# Changes to a minibinder against a DUF4376 domain-containing protein

The target was a DUF4376 domain-containing protein.

Target sequence: MGHRALVAYRRPDHLYDLRYSHWGGDDLALVDGIDAQTPLADGRVDGDLLADSIARERILSDHLDPRTYEALYLVAPGEEYVVDAYQVCWLEWGDGRDGSRGAIVAVEHEDDRAVRIWFRATKTVLGDAIEMGALSRRAAQAYLEARVREDRDGTIYTYGTDEYEPPPDCWPDDDPENGVQ

Starting binder sequence: DDEDYEALKKSDDYKEALRQLVELSKEFDFGDGENPEKFIKILDYVADAATKQAERKFDDEDR

Backbone model:
């Protein structure tokens, strides 16, 4: 049990090395802990790699299981050690077969709690509506995806399928100029 | 977290709002386009009210 995070460190060749954090998904804990002097946040990020040389566009579909992880951190060591944090949202209610539809929502330190509360409350309401017969799971998922996309600018993705699927390289567009004023 | 949401589920306002959603769902045929906007607006309201109630309980306990 824990608040699991996936931490992706950008390499000079622009591929990523992925590491695990057992508690890194709690309250954006790693944003302030990861820097040039403590790149593994004093042991809060595992020293062992989960995977290496991963293309950016494959992080979500191939590695970020939304049932496992609560946060994703992208670390760009080549500048001021920029750390971009995302909350991971699982968009299903556990009917077993439909894989792993998820979303990431870019979060800043004071937004994390509000996003987490909003998502859990909204998903709870939808779950109750499904149980009471007011919505199908498919309709509830479509509603939840629309709210995440429209209210929080979230990026929707599907984990673990071989079918063509864009989770595109559609990290929010504000990412390419991070740190530029 | 779960405890906060279980307290919300027990409130009379929350139970009544869900009951209203169930009654409205019986009147909609989503394939025939009957007032889906009204149903969605009520769902938005319930979700937003649940969020605000959870935020208030979380803030009170964080102090």

All structures and binding outcomes described here were computed, not measured.

Round 1. The starting design, the first reference, received V22G and T51R. Binder V22, in helix 2, had rested against target M132, and T51, in helix 3, against target W118. Predicted affinity fell, and the reference stayed. The variant could not be placed reliably, but glycine may have loosened the helix, or the long, charged arginine may have fitted poorly beside W118.

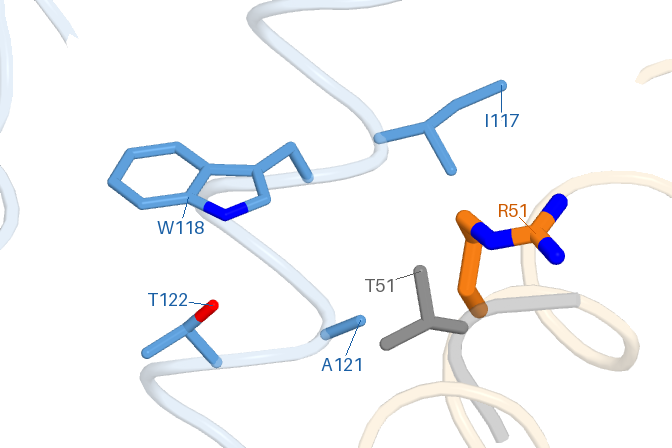
T51R near target I117, W118, A121 and T122, with the old side chain gray, the new one orange and target residues blue. These views use one predicted model apiece and draw its polar contacts as dashes; some don't hold up in repeat predictions, and the text doesn't count them.

Round 2. Y14N replaced a tyrosine that touched target V125 and hydrogen-bonded to D128, while E55K reversed a charge beside target I117. Predicted binding was about the same, and neither change was kept. Binder N14 made no steady contact, K55 only grazed I117, and binder K9 lost its salt bridge to D128. The contacts did not explain why these losses were tolerated.

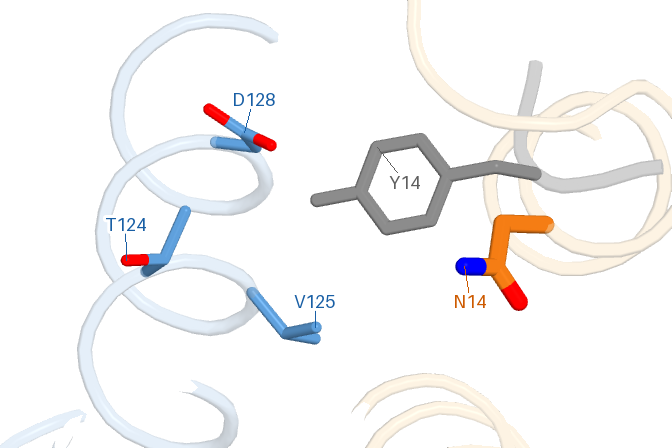
Y14N beside target T124, V125 and D128.

Round 3. L18T altered a leucine lying against target M132, and D44K an aspartate that hydrogen-bonded to target Y143 and paired with R147. Predicted binding was far weaker, so both were dropped. No dependable pose emerged. Lysine probably turned attraction to R147 into repulsion, and threonine offered M132 less nonpolar surface.

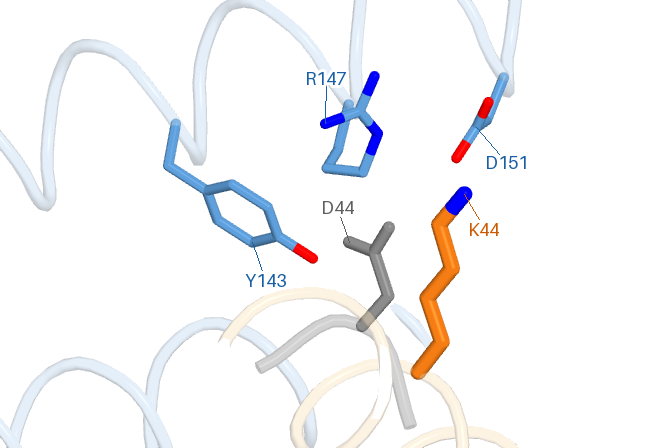
D44K with target Y143, R147 and D151.

Round 4. V22F and A47F put aromatic rings in place of small side chains that touched target M132 and T122, respectively. Predicted affinity fell sharply, leaving the reference unchanged. The model gave no trustworthy placement. Crowding was a plausible cause, since an alanine in direct contact often leaves little room for a ring.

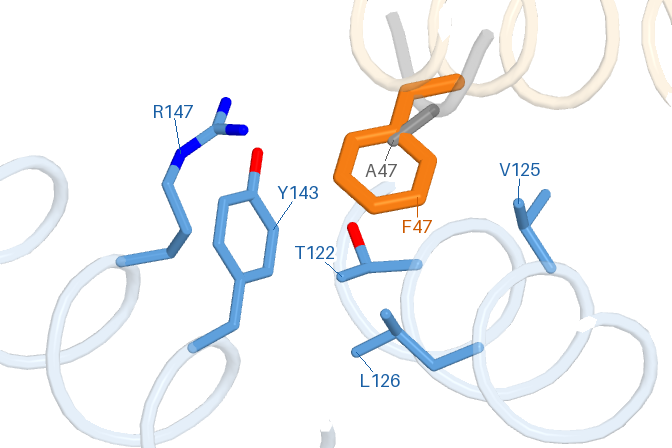
A47F among target T122, V125, L126, Y143 and R147.

Round 5. Y14F removed the hydroxyl from the binder's hydrogen-bond partner for target D128, and L43N replaced a leucine nestled among target L126, L135 and Y143. The pair was predicted to weaken binding greatly and was discarded. The new contacts were uncertain. Because position 14 had tolerated a larger change in round 2, the likelier cause was the polar amide at 43, which would shed water to enter a largely nonpolar patch.

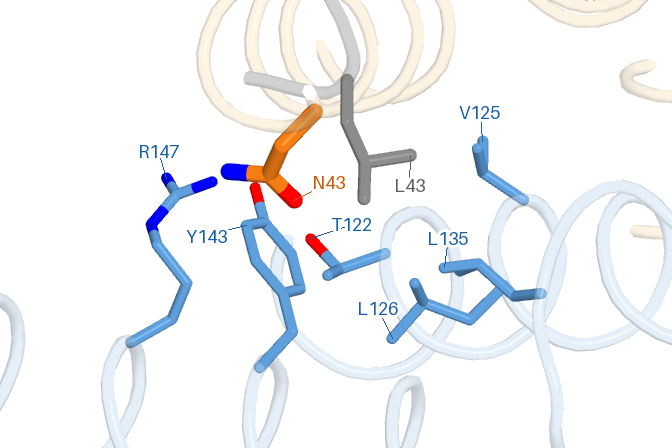
L43N, with the variant laid onto the earlier pose, near target L126, L135 and Y143.

Round 6. D44L and A47S changed the helix 3 residues that met target Y143 and R147, and target T122, respectively. Predicted binding was much weaker, and the reference held. No reliable pose was found. Leucine could not reproduce the aspartate's hydrogen bond or salt bridge, so this result and round 3 suggested that D44 mattered, although it was never changed alone.

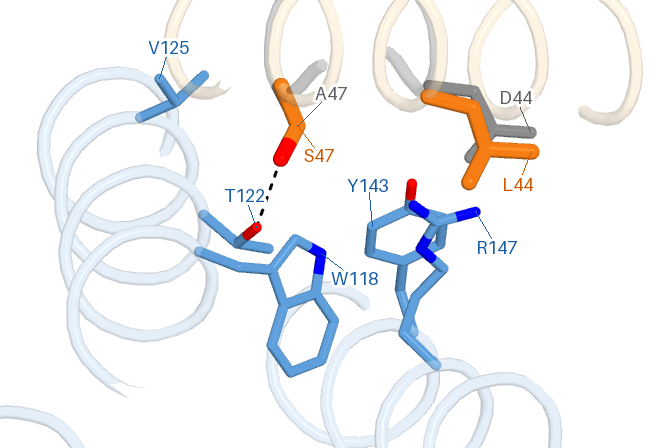
A47S and D44L facing target T122, Y143 and R147.

Round 7. G33V changed a loop glycine with no steady target contact, and F39H a helix 3 phenylalanine lying on target A134 and L135. Predicted affinity rose, and this variant became the reference. Neither new residue held a steady contact, but the pose shifted. Binder L21 and V22 reached target A134 and binder Y5 moved from target A121 to D128, while binder V22 and L43 left target M132 and L126, respectively. Any benefit was probably indirect and could not be assigned to either change.

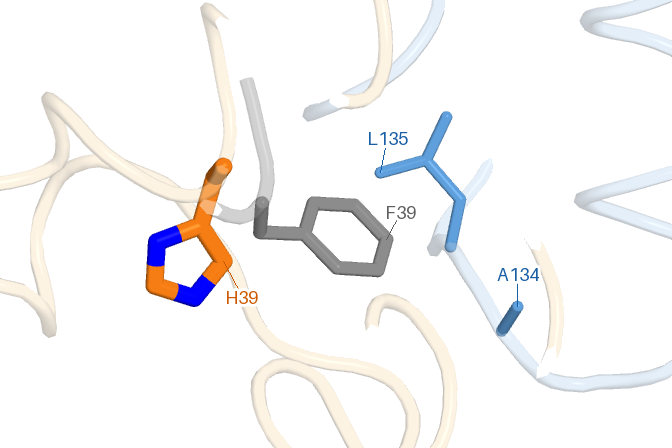
F39H beside target A134 and L135.

Round 8. L21Y enlarged a leucine touching target A134, and D59G removed a carboxylate paired with target R113. Predicted binding was weaker, so neither was retained. Binder Y21 met target A129, and G59 made a backbone hydrogen bond to R113. Despite gains elsewhere, binder F28 lost target L135 and S136, and binder F30 lost target A142. Those losses, with the missing salt bridge, may have outweighed the gains.

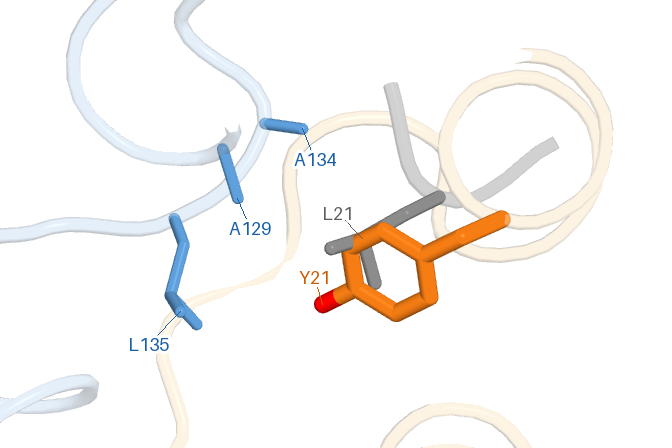
L21Y, with the old binder laid onto the new pose, near target A129, A134 and L135.

Round 9. L18F and L21Y made aromatic two helix 2 leucines that had touched target M132 and A134, respectively. Predicted affinity fell, and the reference remained. The binder's placement was unresolved. Two larger rings about a helical turn apart may have been hard to accommodate.

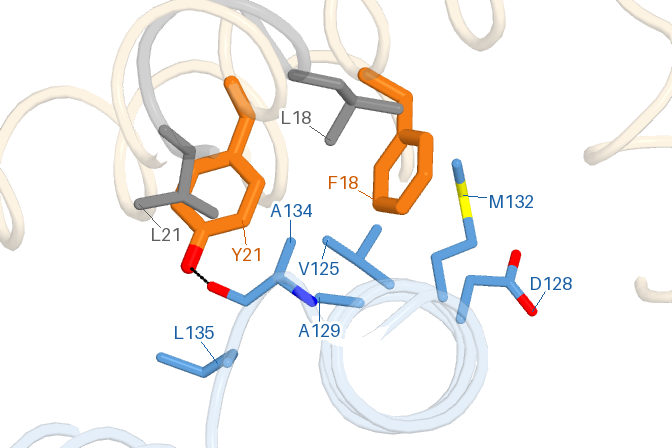
L21Y and L18F opposite target D128, A129, M132 and A134.

Round 10. L18F was combined with D59G, altering the contact with target M132 and the salt bridge to target R113. This combination was predicted to weaken binding and was set aside. Binder F18 lay against target D128, A129 and M132, but the pose moved, separating binder Y5 from D128 and binder F28 from target L135. The ring may have displaced the binder, or glycine may have frayed helix 3.

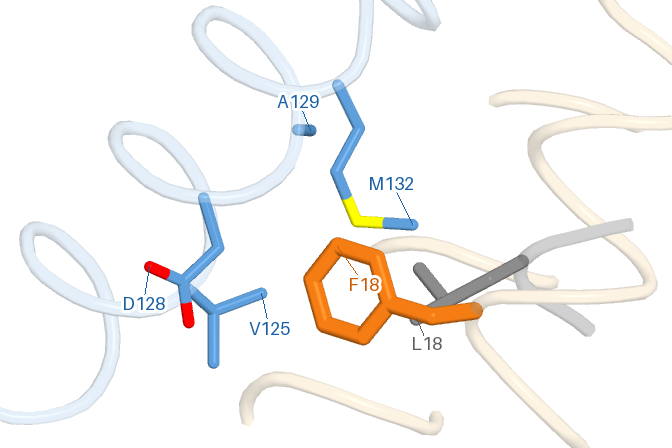
L18F with target V125, D128, A129 and M132.

Round 11. G31D changed a loop glycine that only brushed target P168, and I40Y an isoleucine then resting on target C170 and W171. Predicted binding was stronger, and both changes entered the reference. In a shifted pose, binder D31 hydrogen-bonded to the backbone and side chain of target S136, while binder Y40 spread across target Y143, A146 and R147. The loop's polar anchor, the broad ring, or both could have explained the gain.

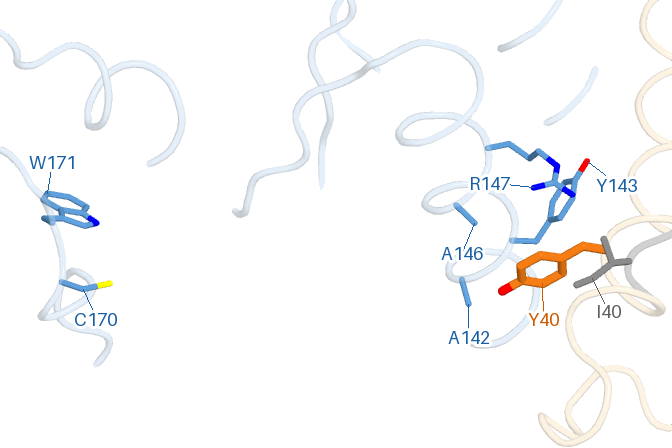
I40Y with target Y143, A146, R147, C170 and W171.

Round 12. F28L replaced a loop residue that by now had no steady target contact, and Y40I took the ring away from target Y143, A146 and R147. Predicted affinity fell steeply, and the reference was kept. No credible pose was obtained. The shorter, branched isoleucine probably could not cover the same surface, though F28 may also have supported the binder's own loop.

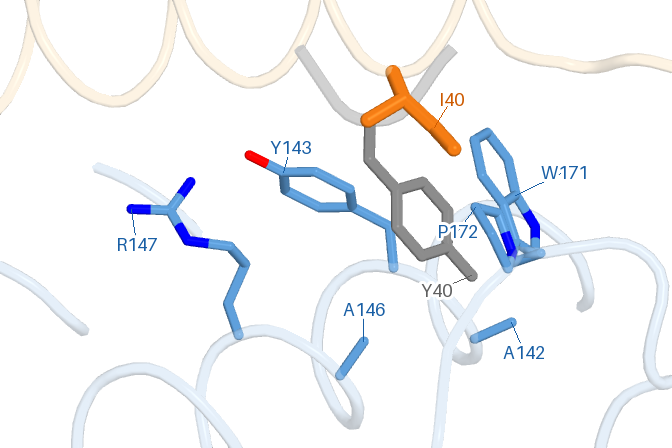
Y40I near target A142, Y143, A146 and R147.

Round 13. D31N neutralized the binder's partner for target S136, and R56E reversed a helix 3 charge with no steady target contact. Predicted affinity was essentially unchanged, so the reference stood. Binder N31 preserved the hydrogen bonds to S136 and also touched target L135. Hydrogen bonding therefore seemed more important here than negative charge.

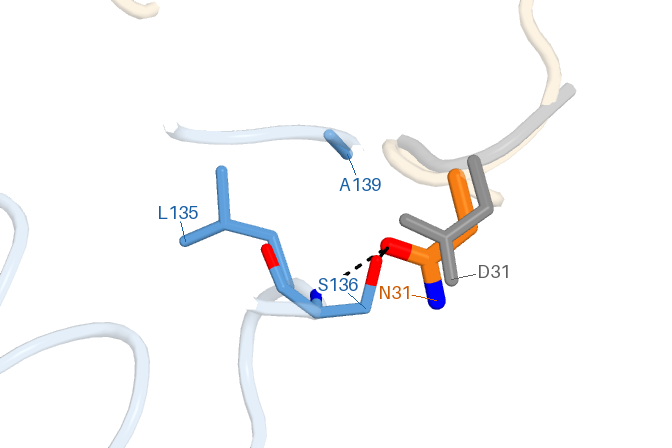
D31N beside target L135, S136 and A139.

Round 14. Y40Q and F58I removed two aromatic rings, the first from target Y143, A146 and R147, the second from target I117. Predicted binding was far weaker, and neither change survived. The complex could not be modelled with confidence. Together with round 12, the result pointed to a need for tyrosine's flat surface at 40, although both rounds carried a second change.

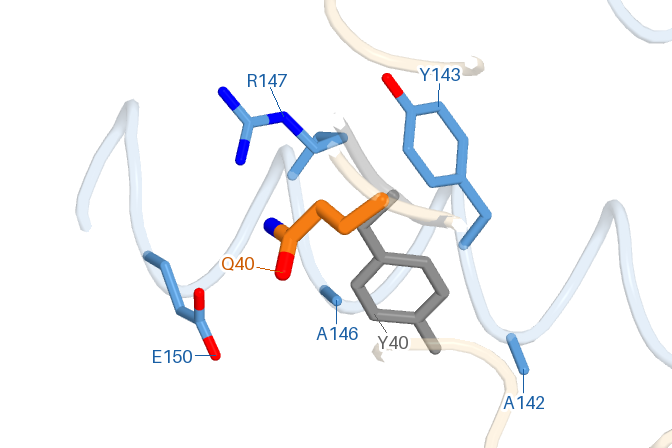
Y40Q with target Y143, A146, R147 and E150.

Round 15. A54G trimmed an alanine that lightly touched target I117 and A121, and F58M replaced the ring on I117. Predicted binding hardly changed, and the reference stayed. Binder G54 skimmed I117 and M58 maintained the packing there, suggesting that a flexible nonpolar chain could stand in for the ring. Binder Y40 gained a hydrogen bond to the backbone of target A142, perhaps offsetting packing lost by binder Y5 and K9.

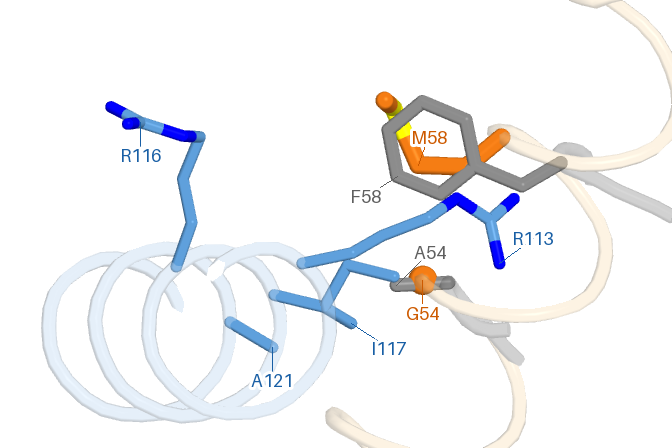
F58M and A54G near target R113, R116, I117 and A121.

Round 16. Y14W replaced a tyrosine that touched target V125 and hydrogen-bonded to D128 and the T124 backbone, while L21Y replaced a leucine in only faint contact with target A129 and A134. Predicted affinity rose, and both changes were kept. Binder W14 covered T124 and V125 and still hydrogen-bonded to D128. Binder Y21 lay against A129 and A134 and hydrogen-bonded to the A134 backbone. The larger rings probably filled this surface better. Since L21Y had accompanied weaker predicted binding in rounds 8 and 9, any benefit from it likely depended on the pose or its partner change.

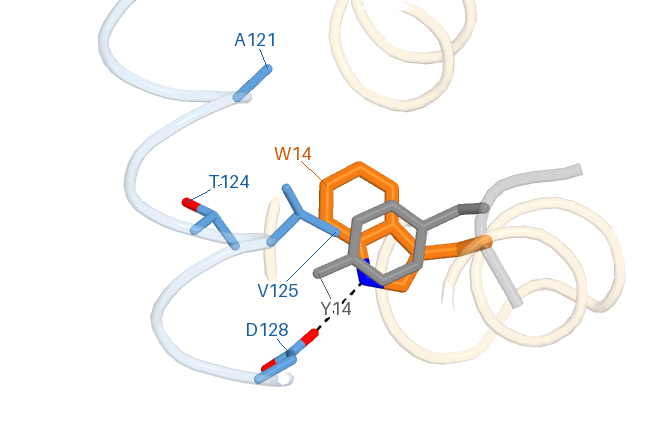
Y14W among target A121, T124, V125 and D128.

The best design came from round 16 and carried Y14W, L21Y, G31D, G33V, F39H and I40Y. Its interface was modelled with confidence, and its predicted binding was far stronger than that of the starting design.

Final binder sequence: DDEDYEALKKSDDWKEALRQYVELSKEFDFDDVENPEKHYKILDYVADAATKQAERKFDDEDR

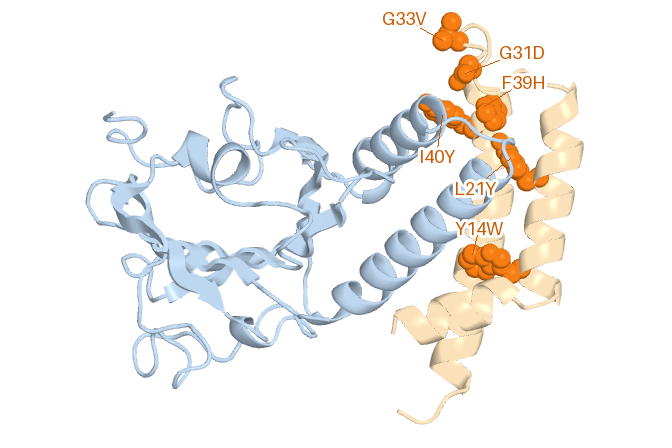
The final complex, with the target pale blue, the binder pale orange and side chains that differ from the start as orange spheres.

The predictions favored broad packing against the target's helices, supported by specific polar contacts, although paired changes left each residue's role an inference. On binder helix 3, they favored tyrosine at 40 against target Y143, A146 and R147, leucine at 43 against target L135 and Y143, and aspartate at 44 for Y143 and R147. Small residues suited binder positions 47 and 51, phenylalanine or methionine suited 58, and an acid at 59 matched target R113. On binder helix 2, the favored set was tryptophan at 14, leucine at 18 and tyrosine at 21, spanning target T124 to A134. Binder loop position 31 suited a side chain able to hydrogen-bond to target S136. The predictions argued most strongly against losing the ring at 40, making 43 polar, removing the acid at 44 or enlarging 47, and less strongly against phenylalanine at 18 or glycine at 22 or 59.